Notebook: antibody Fv variants against an HD-GYP domain protein

The target is an HD-GYP domain-containing protein from Epsilonproteobacteria; the sequence used may be one domain of it. Domains of this family typically break down the bacterial signalling molecule cyclic di-GMP.

Target sequence: MKDINKEIDIAFEKKFLDDFIVMLKLYKPYLHDKINQTGIISTMIGKALGIEEPQYYLAGYYANVGLMSVGNLISKSGHLTEDEYAVVKRHPVLGSEYLERKGLKLCADYTYFHHEMPDGSGYFKESNYPKEAAYINIADVFQGCVTPKPYRPPLTIREAIKATLDDYRSYIMIDQNEVAEIEKVLRAFYETL

The binder is an antibody Fv, a heavy and a light variable domain. Its residues carry the prefix H: or L: and are numbered sequentially along each chain; residues without a prefix belong to the target.

Starting design: VH: QVQLVQSGAEVKKPGASVKVSCKASGYISSQDVINWVRQAPGQGLEWMGWILPSVGKTNYAQKVQGRVTMTADTSTSTAYMDLRSLRSDDTAVYYCARSYLLDDPPLREKFNVWGQGTTVTVSS VL: DIVMTQTPLSLSVTPGQPASISCKSSQSLVDDDGNTALYWYLQKPGQPPQLLIYEASIRRSGVPDRFSGSGSGTDFTLKISRVEAEDVGIYYCMQVLELPFTFGQGTKVEIK

Nothing here was measured: the structures are computed, and each change in binding reflects how a structure prediction model rated that variant's interface. Whether any of these designs really binds is unknown.

In the starting model, the heavy chain's first loop sat over the target's D167, with H:Y27, H:S29 and H:S30 all hydrogen-bonded to it. In the second heavy loop, H:L52 lay against L155 and H:K57 formed a salt bridge with E159. The third heavy loop made several contacts: H:L102 rested on V141, H:D104 paired with K34, and H:P106 met H91 and Y123. On the light chain, L:L99 and L:F101 covered Y151, L:D33 lay against Y30, and L:Y54 and L:I58 sat by Y85. Each variant below was built on the running best, which at first was this design.

1. The first variant carried H:S29I/L52Q, one edit in each of the first two heavy loops. It was predicted to bind far more weakly, so the starting design remained the running best. H:S29 had hydrogen-bonded to D167 and H:L52 had lain against L155; the model could place neither replacement reliably. Isoleucine cannot make a side-chain hydrogen bond, and glutamine is a polar stand-in for a greasy side chain, which may explain the loss. The two effects cannot be separated.

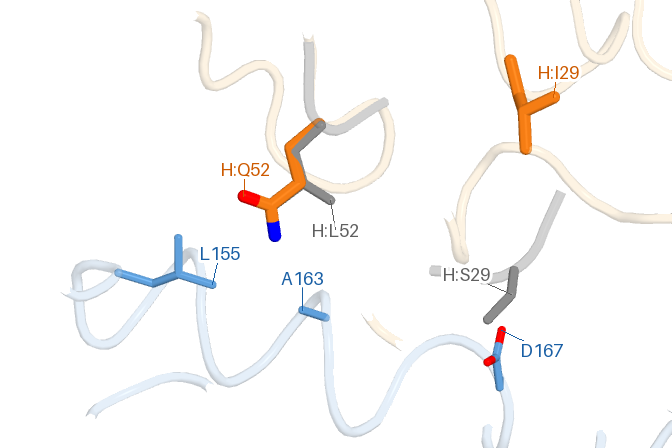
H:S29I/L52Q, with the variant laid onto the earlier design's pose and target residues L155, A163 and D167 shown; the old side chains are gray, the new ones orange and the target's residues blue. These views use one predicted model apiece and draw its polar contacts as dashes; the text goes by what most predictions agree on, which may be fewer bonds.

2. Next came H:Y27N/L52A, again in the first and second heavy loops. This variant, too, was predicted to bind far more weakly, and the running best was unchanged. H:Y27 had covered D119 and D167 and hydrogen-bonded to D167, while H:L52 had rested on L155. Neither new side chain was placed with confidence. Both are smaller than the ones they replaced, so lost contact area is a likely reason, though the variant does not show which edit cost more.

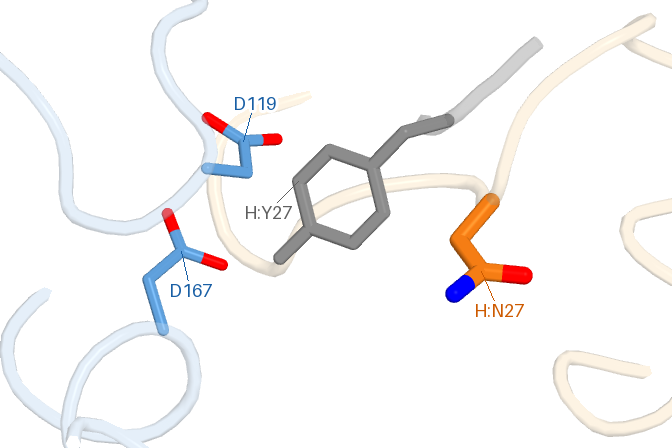
H:Y27N, with the variant laid onto the earlier design's pose, beside target residues D119 and D167.

3. H:L102E/L:I58F paired an edit in the third heavy loop with one in the second light loop. Predicted binding was far weaker, and the running best stood. H:L102 had lain against V141, and L:I58 against L80 and Y85; the positions of E102 and F58 were both uncertain in the model. A charged glutamate is a poor match for greasy V141, which may account for part of the drop. The contribution of L:I58F remains unknown.

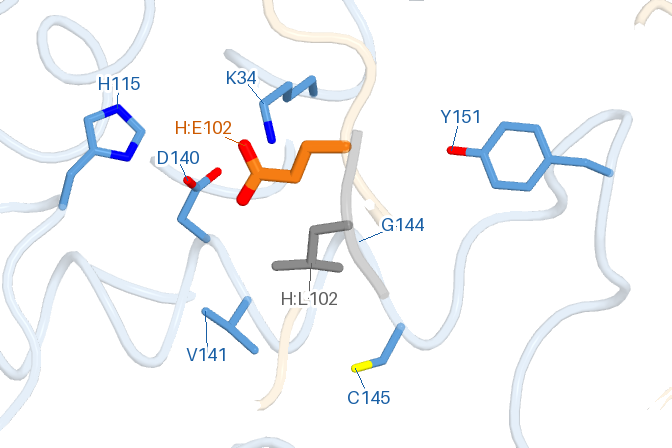
H:L102E, with target residues K34, H115, D140, V141, G144, C145 and Y151.

4. L:F101M was a single edit in the third light loop. The variant was predicted to bind more weakly, and the running best was kept. L:F101 had rested on the ring of Y151, whereas the model was unsure where M101 should go. Methionine is greasy but not aromatic, so the loss of a ring facing Y151 is a reasonable inference. With no second edit present, the drop belongs to this change.

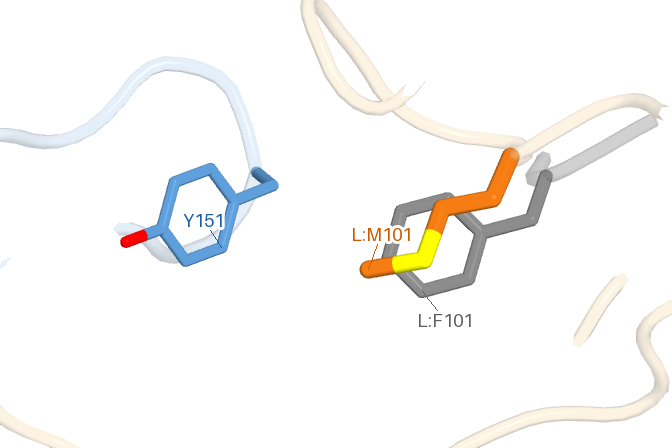
L:F101M, with target residue Y151.

5. L:G34L/S57N changed the first and second light loops. Predicted binding was about the same, and the variant was not carried forward. L:G34 had only grazed K76, and L34 made no lasting contact. The side chain of L:S57 had hydrogen-bonded to the backbone of L80, a bond that N57 did not keep. Elsewhere, H:L102 gained contact with D140 and H:P106 with H115, while H:L101 left R152 and L:I58 left L80. These gains and losses may have balanced out.

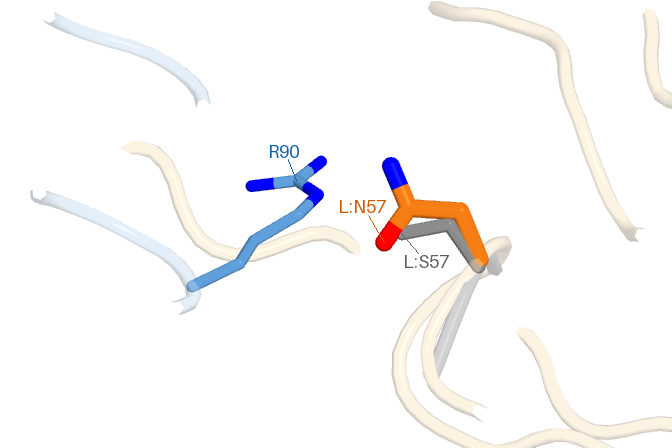
L:S57N, with the old binder laid onto the new pose and target residue R90 shown.

6. H:R108Q was a single edit in the third heavy loop. It was predicted to bind more tightly and became the running best. Neither R108 nor Q108 held a lasting contact with the target. Around them, H:Y27 came to rest on S121 but no longer lay against D167, and H:S29 lost its hydrogen bond to D167. The edit exchanged a positive charge for a neutral polar group, but the contacts do not explain why that helped.

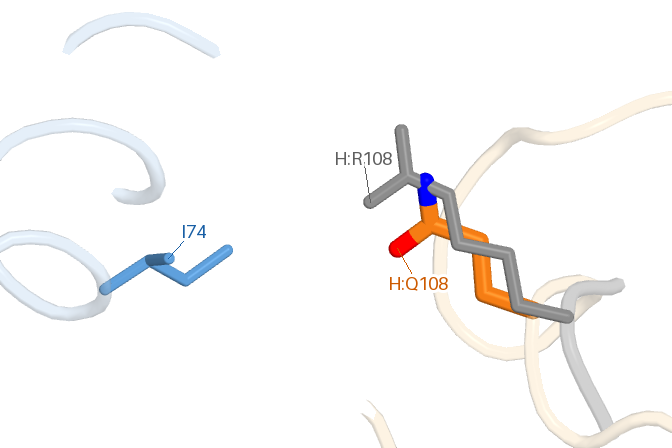
H:R108Q, with target residue I74.

7. L:Y54S altered a light-chain framework residue beside the second loop. The variant was predicted to bind more weakly, leaving H:R108Q as the running best. L:Y54 had both covered Y85 and hydrogen-bonded to it; S54 did neither. The small serine probably cannot replace the tyrosine's ring. H:S29 regained its hydrogen bond to D167, but H:Q31 came away from V141, H:W50 from R152, and the salt bridge between H:D103 and K149 was lost.

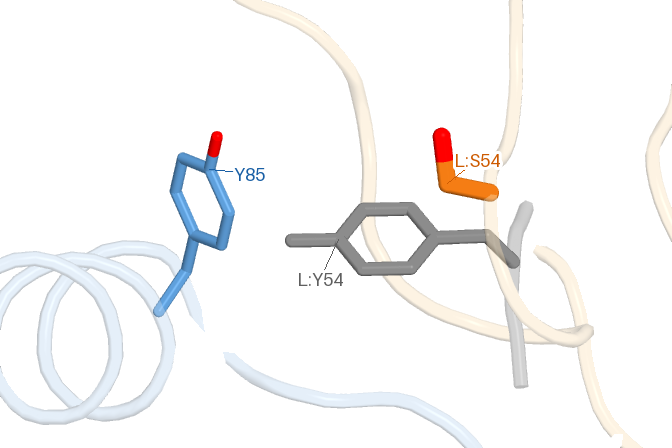
L:Y54S, with target residue Y85.

8. H:D104G/L:E98Q combined edits in the third loops of both chains. Predicted binding was weaker, and the running best held. H:D104 had formed a salt bridge with K34 and met H115 through a hydrogen bond and direct contact, despite lying near the like-charged D140. G104 kept none of this, as glycine has no side chain to offer. L:Q98 stayed against P150, just as E98 had. That points towards H:D104G as the costlier edit, but the whole binder also settled differently, so the case is not closed.

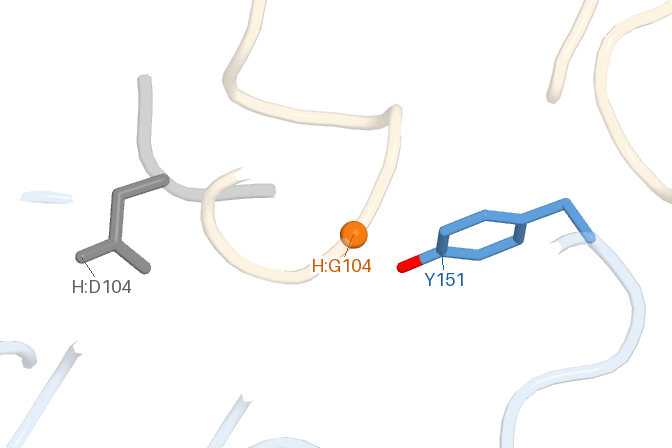
H:D104G, with the old binder laid onto the new pose and target residue Y151 shown.

9. H:D104Y/L:R59K touched the third heavy loop and the second light loop. The variant was predicted to bind far more weakly and was set aside. Y104 lay against K34 and L67, but lacked the negative charge that had paired with K34, a plausible reason for the drop. L:R59 had hydrogen-bonded to H79; K59 only brushed L80 and Y85. H:S29 recovered its hydrogen bond to D167, while H:Y27 lost S121. Either edit could have contributed.

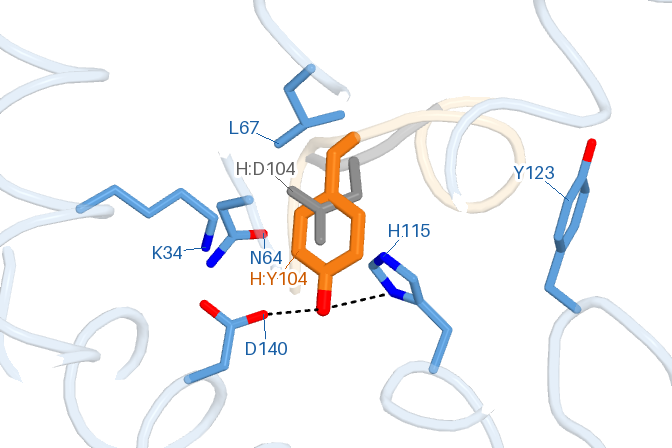
H:D104Y, with target residues K34, N64, L67, H115, Y123 and D140.

10. H:Q31Y/S54I changed the first and second heavy loops. Predicted binding was far weaker, and the running best did not move. H:Q31 had rested on V141, its side chain hydrogen-bonded to the backbone of A163; H:S54 had made only slight contact with K162 and A163. The model gave no dependable position for either new residue. Both are bulkier than the originals, so crowding is possible, but the contacts cannot confirm it or divide the blame.

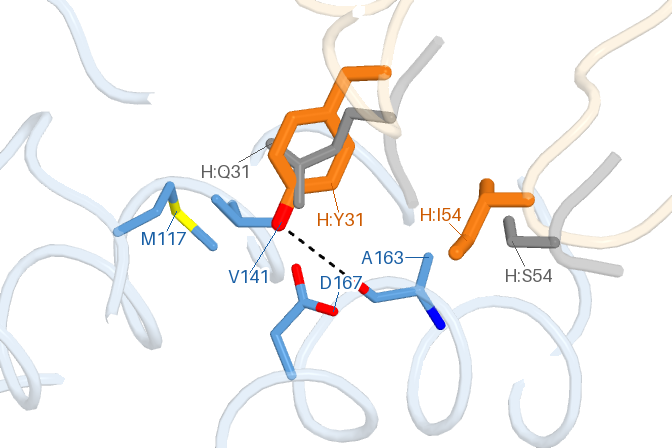
H:Q31Y/S54I, with target residues M117, V141, A163 and D167.

11. H:D104Y/P106K placed both edits in the third heavy loop. This variant was predicted to bind far more weakly, and the running best stayed in place. Y104 touched H115 and D140, and its side chain hydrogen-bonded to the backbone of V141. K106 lay against Y123, which P106 had scarcely reached. The binder shifted, H:S29 regained D167, and H:D103 lost its salt bridge with K149. The new contacts evidently did not compensate; losing the negative charge that had faced K34 may be part of the reason.

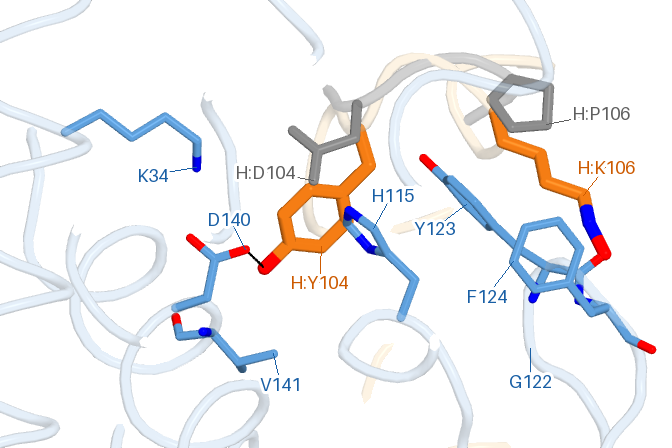
H:D104Y/P106K, with target residues K34, H115, G122, Y123, F124, D140 and V141.

12. H:S99G/L:A37F edited the start of the third heavy loop and the first light loop. It was predicted to bind more tightly and became the running best, with both edits carried forward alongside H:R108Q. Position H:99 made no lasting contact before or after. L:A37 had made none either, but F37 lay against Y151, and this added aromatic contact may have helped. H:L102 and H:D104 both engaged R152, the latter by a salt bridge, and L:D31 reached Y30. In exchange, H:W50 left R152 and H:D103 lost its bonds to K149 and Y151. The edits were not tested apart.

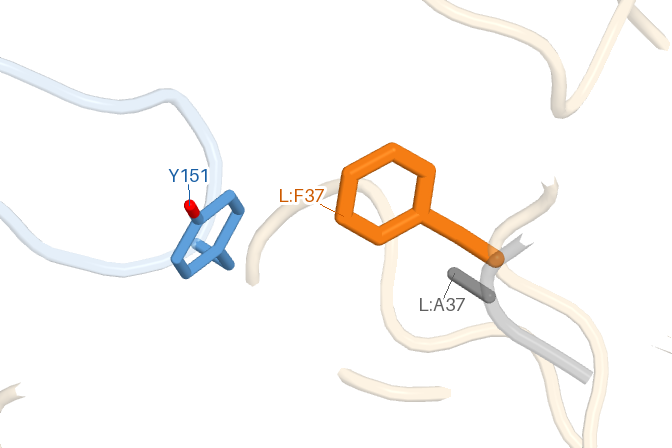
L:A37F, with target residue Y151.

13. H:S30G/K57L changed the first and second heavy loops. The variant was predicted to bind far more weakly, and the running best was retained. The side chain of H:S30 had hydrogen-bonded to D167; G30 bonded to it through its backbone instead. H:K57 had covered L155 and E159 and formed a salt bridge with E159, whereas L57 scarcely met either. Leucine carries no charge to pair with E159, a likely cost. H:L101 and H:L102 also lost contacts with R152, and H:D104 switched its salt bridge from R152 to K149, so the blame stays shared.

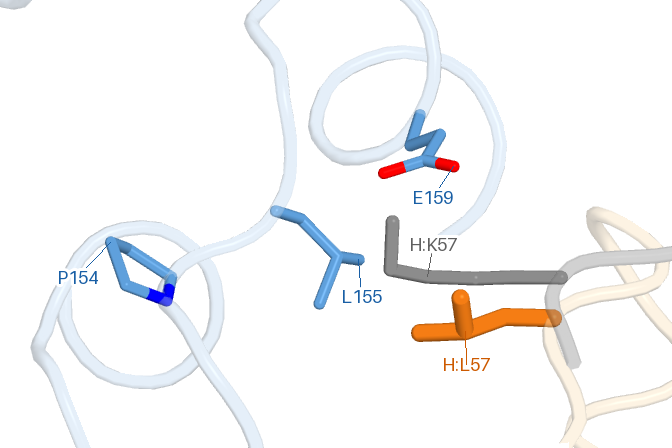
H:K57L, with target residues P154, L155 and E159.

14. H:F111R/L:D32Q edited the end of the third heavy loop and the first light loop. Predicted binding was tighter, and this variant became the running best, keeping the earlier gains. Position H:111 had no lasting target contact with either residue. L:D32 had hydrogen-bonded to Y30 and lain against it; Q32 kept only the latter. The binder resettled: H:S29 and the backbone of H:S30 hydrogen-bonded to D167, and H:L102 reached C145, while R152 lost H:L102 and H:D104. The restored bonds to D167 may have helped, but which edit brought them about is unclear.

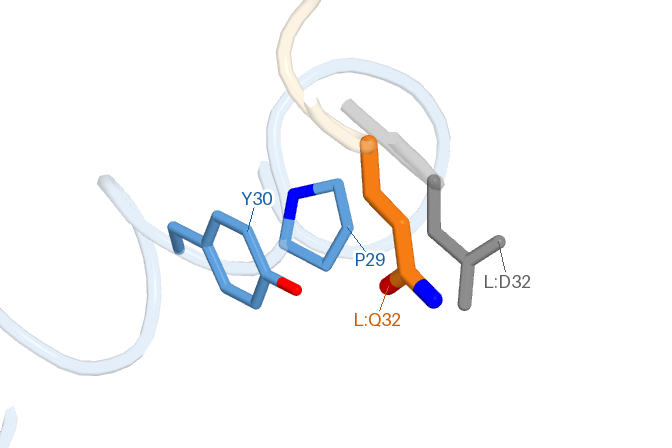
L:D32Q, with target residues P29 and Y30.

15. H:S29H/L107V changed the first and third heavy loops. It was predicted to bind more weakly, and the running best was unchanged. H:S29 had hydrogen-bonded to D167; H29 lay against M117 instead. V107 touched Y123, which L107 had not. As the binder shifted, H:V55 gained A163, but the backbone of H:S30 lost D167, H:L102 lost C145, and the backbone bond between L:L99 and P150 disappeared. Histidine's larger size may have disturbed the fit around D167, though H:L107V could have contributed.

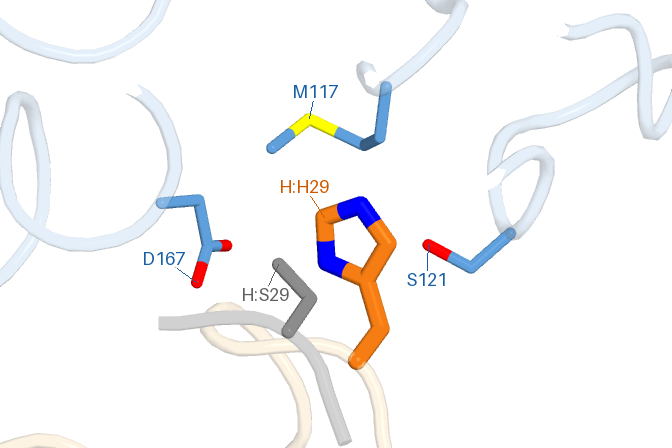
H:S29H, with target residues M117, S121 and D167.

The overall best was therefore variant 14, which carries H:S99G/R108Q/F111R and L:D32Q/A37F. It was predicted to bind far more tightly than the starting design, and its modelled interface was confident.

Final design: VH: QVQLVQSGAEVKKPGASVKVSCKASGYISSQDVINWVRQAPGQGLEWMGWILPSVGKTNYAQKVQGRVTMTADTSTSTAYMDLRSLRSDDTAVYYCARGYLLDDPPLQEKRNVWGQGTTVTVSS VL: DIVMTQTPLSLSVTPGQPASISCKSSQSLVDQDGNTFLYWYLQKPGQPPQLLIYEASIRRSGVPDRFSGSGSGTDFTLKISRVEAEDVGIYYCMQVLELPFTFGQGTKVEIK

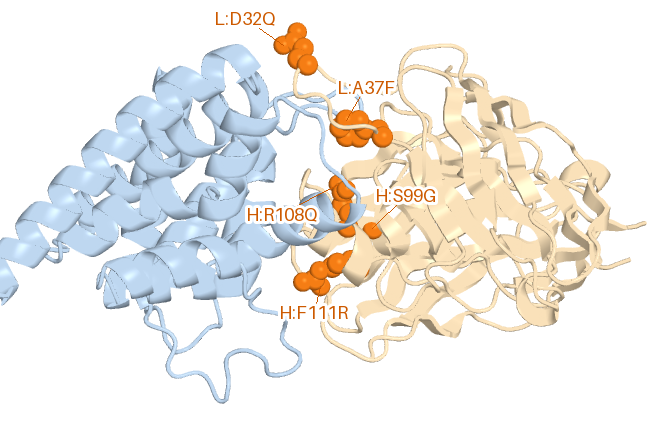
The whole final complex, with the target in pale blue, the binder in pale orange, and the side chains that differ from the start as orange spheres.

What this target wants from a binder, as far as the predictions show, begins at D167. They favor an aromatic, hydrogen-bonding H:Y27 and small, polar H:S29 and H:S30 there. Isoleucine and histidine at H:29 both came with weaker predicted binding, though each had a partner edit. Next door, H:Q31 is best left alone, with the same caution.

In the second heavy loop, the predictions favor greasy H:L52 against L155 and positively charged H:K57 facing E159. Glutamine and alanine at H:52 both appeared in far weaker variants, with different partners. In the third, H:L102 suits the patch formed by V141, G144 and C145, where a negative charge looks unwise. H:D104 is a subtler case: glycine and tyrosine there always accompanied losses, so keeping the aspartate is favored, even though the final model shows no lasting contact for it.

On the light chain, Y151 favors aromatic neighbors. L:F101 has the clearest support because it was tested alone; L:F37 arrived with another edit. L:Y54 was also tested alone, and shrinking it weakened predicted binding, although its contact with Y85 is absent from the final model. Around Y30, the first light loop tolerates an uncharged polar residue at L:32, beside L:D31 and L:D33.

Finally, contacts do not tell everything. H:R108Q improved the prediction by itself without touching the target, so positions that make no contact deserve testing too. The main things to avoid are removing the charge that faces E159, putting polar or undersized residues against L155, and trading away the rings around Y151.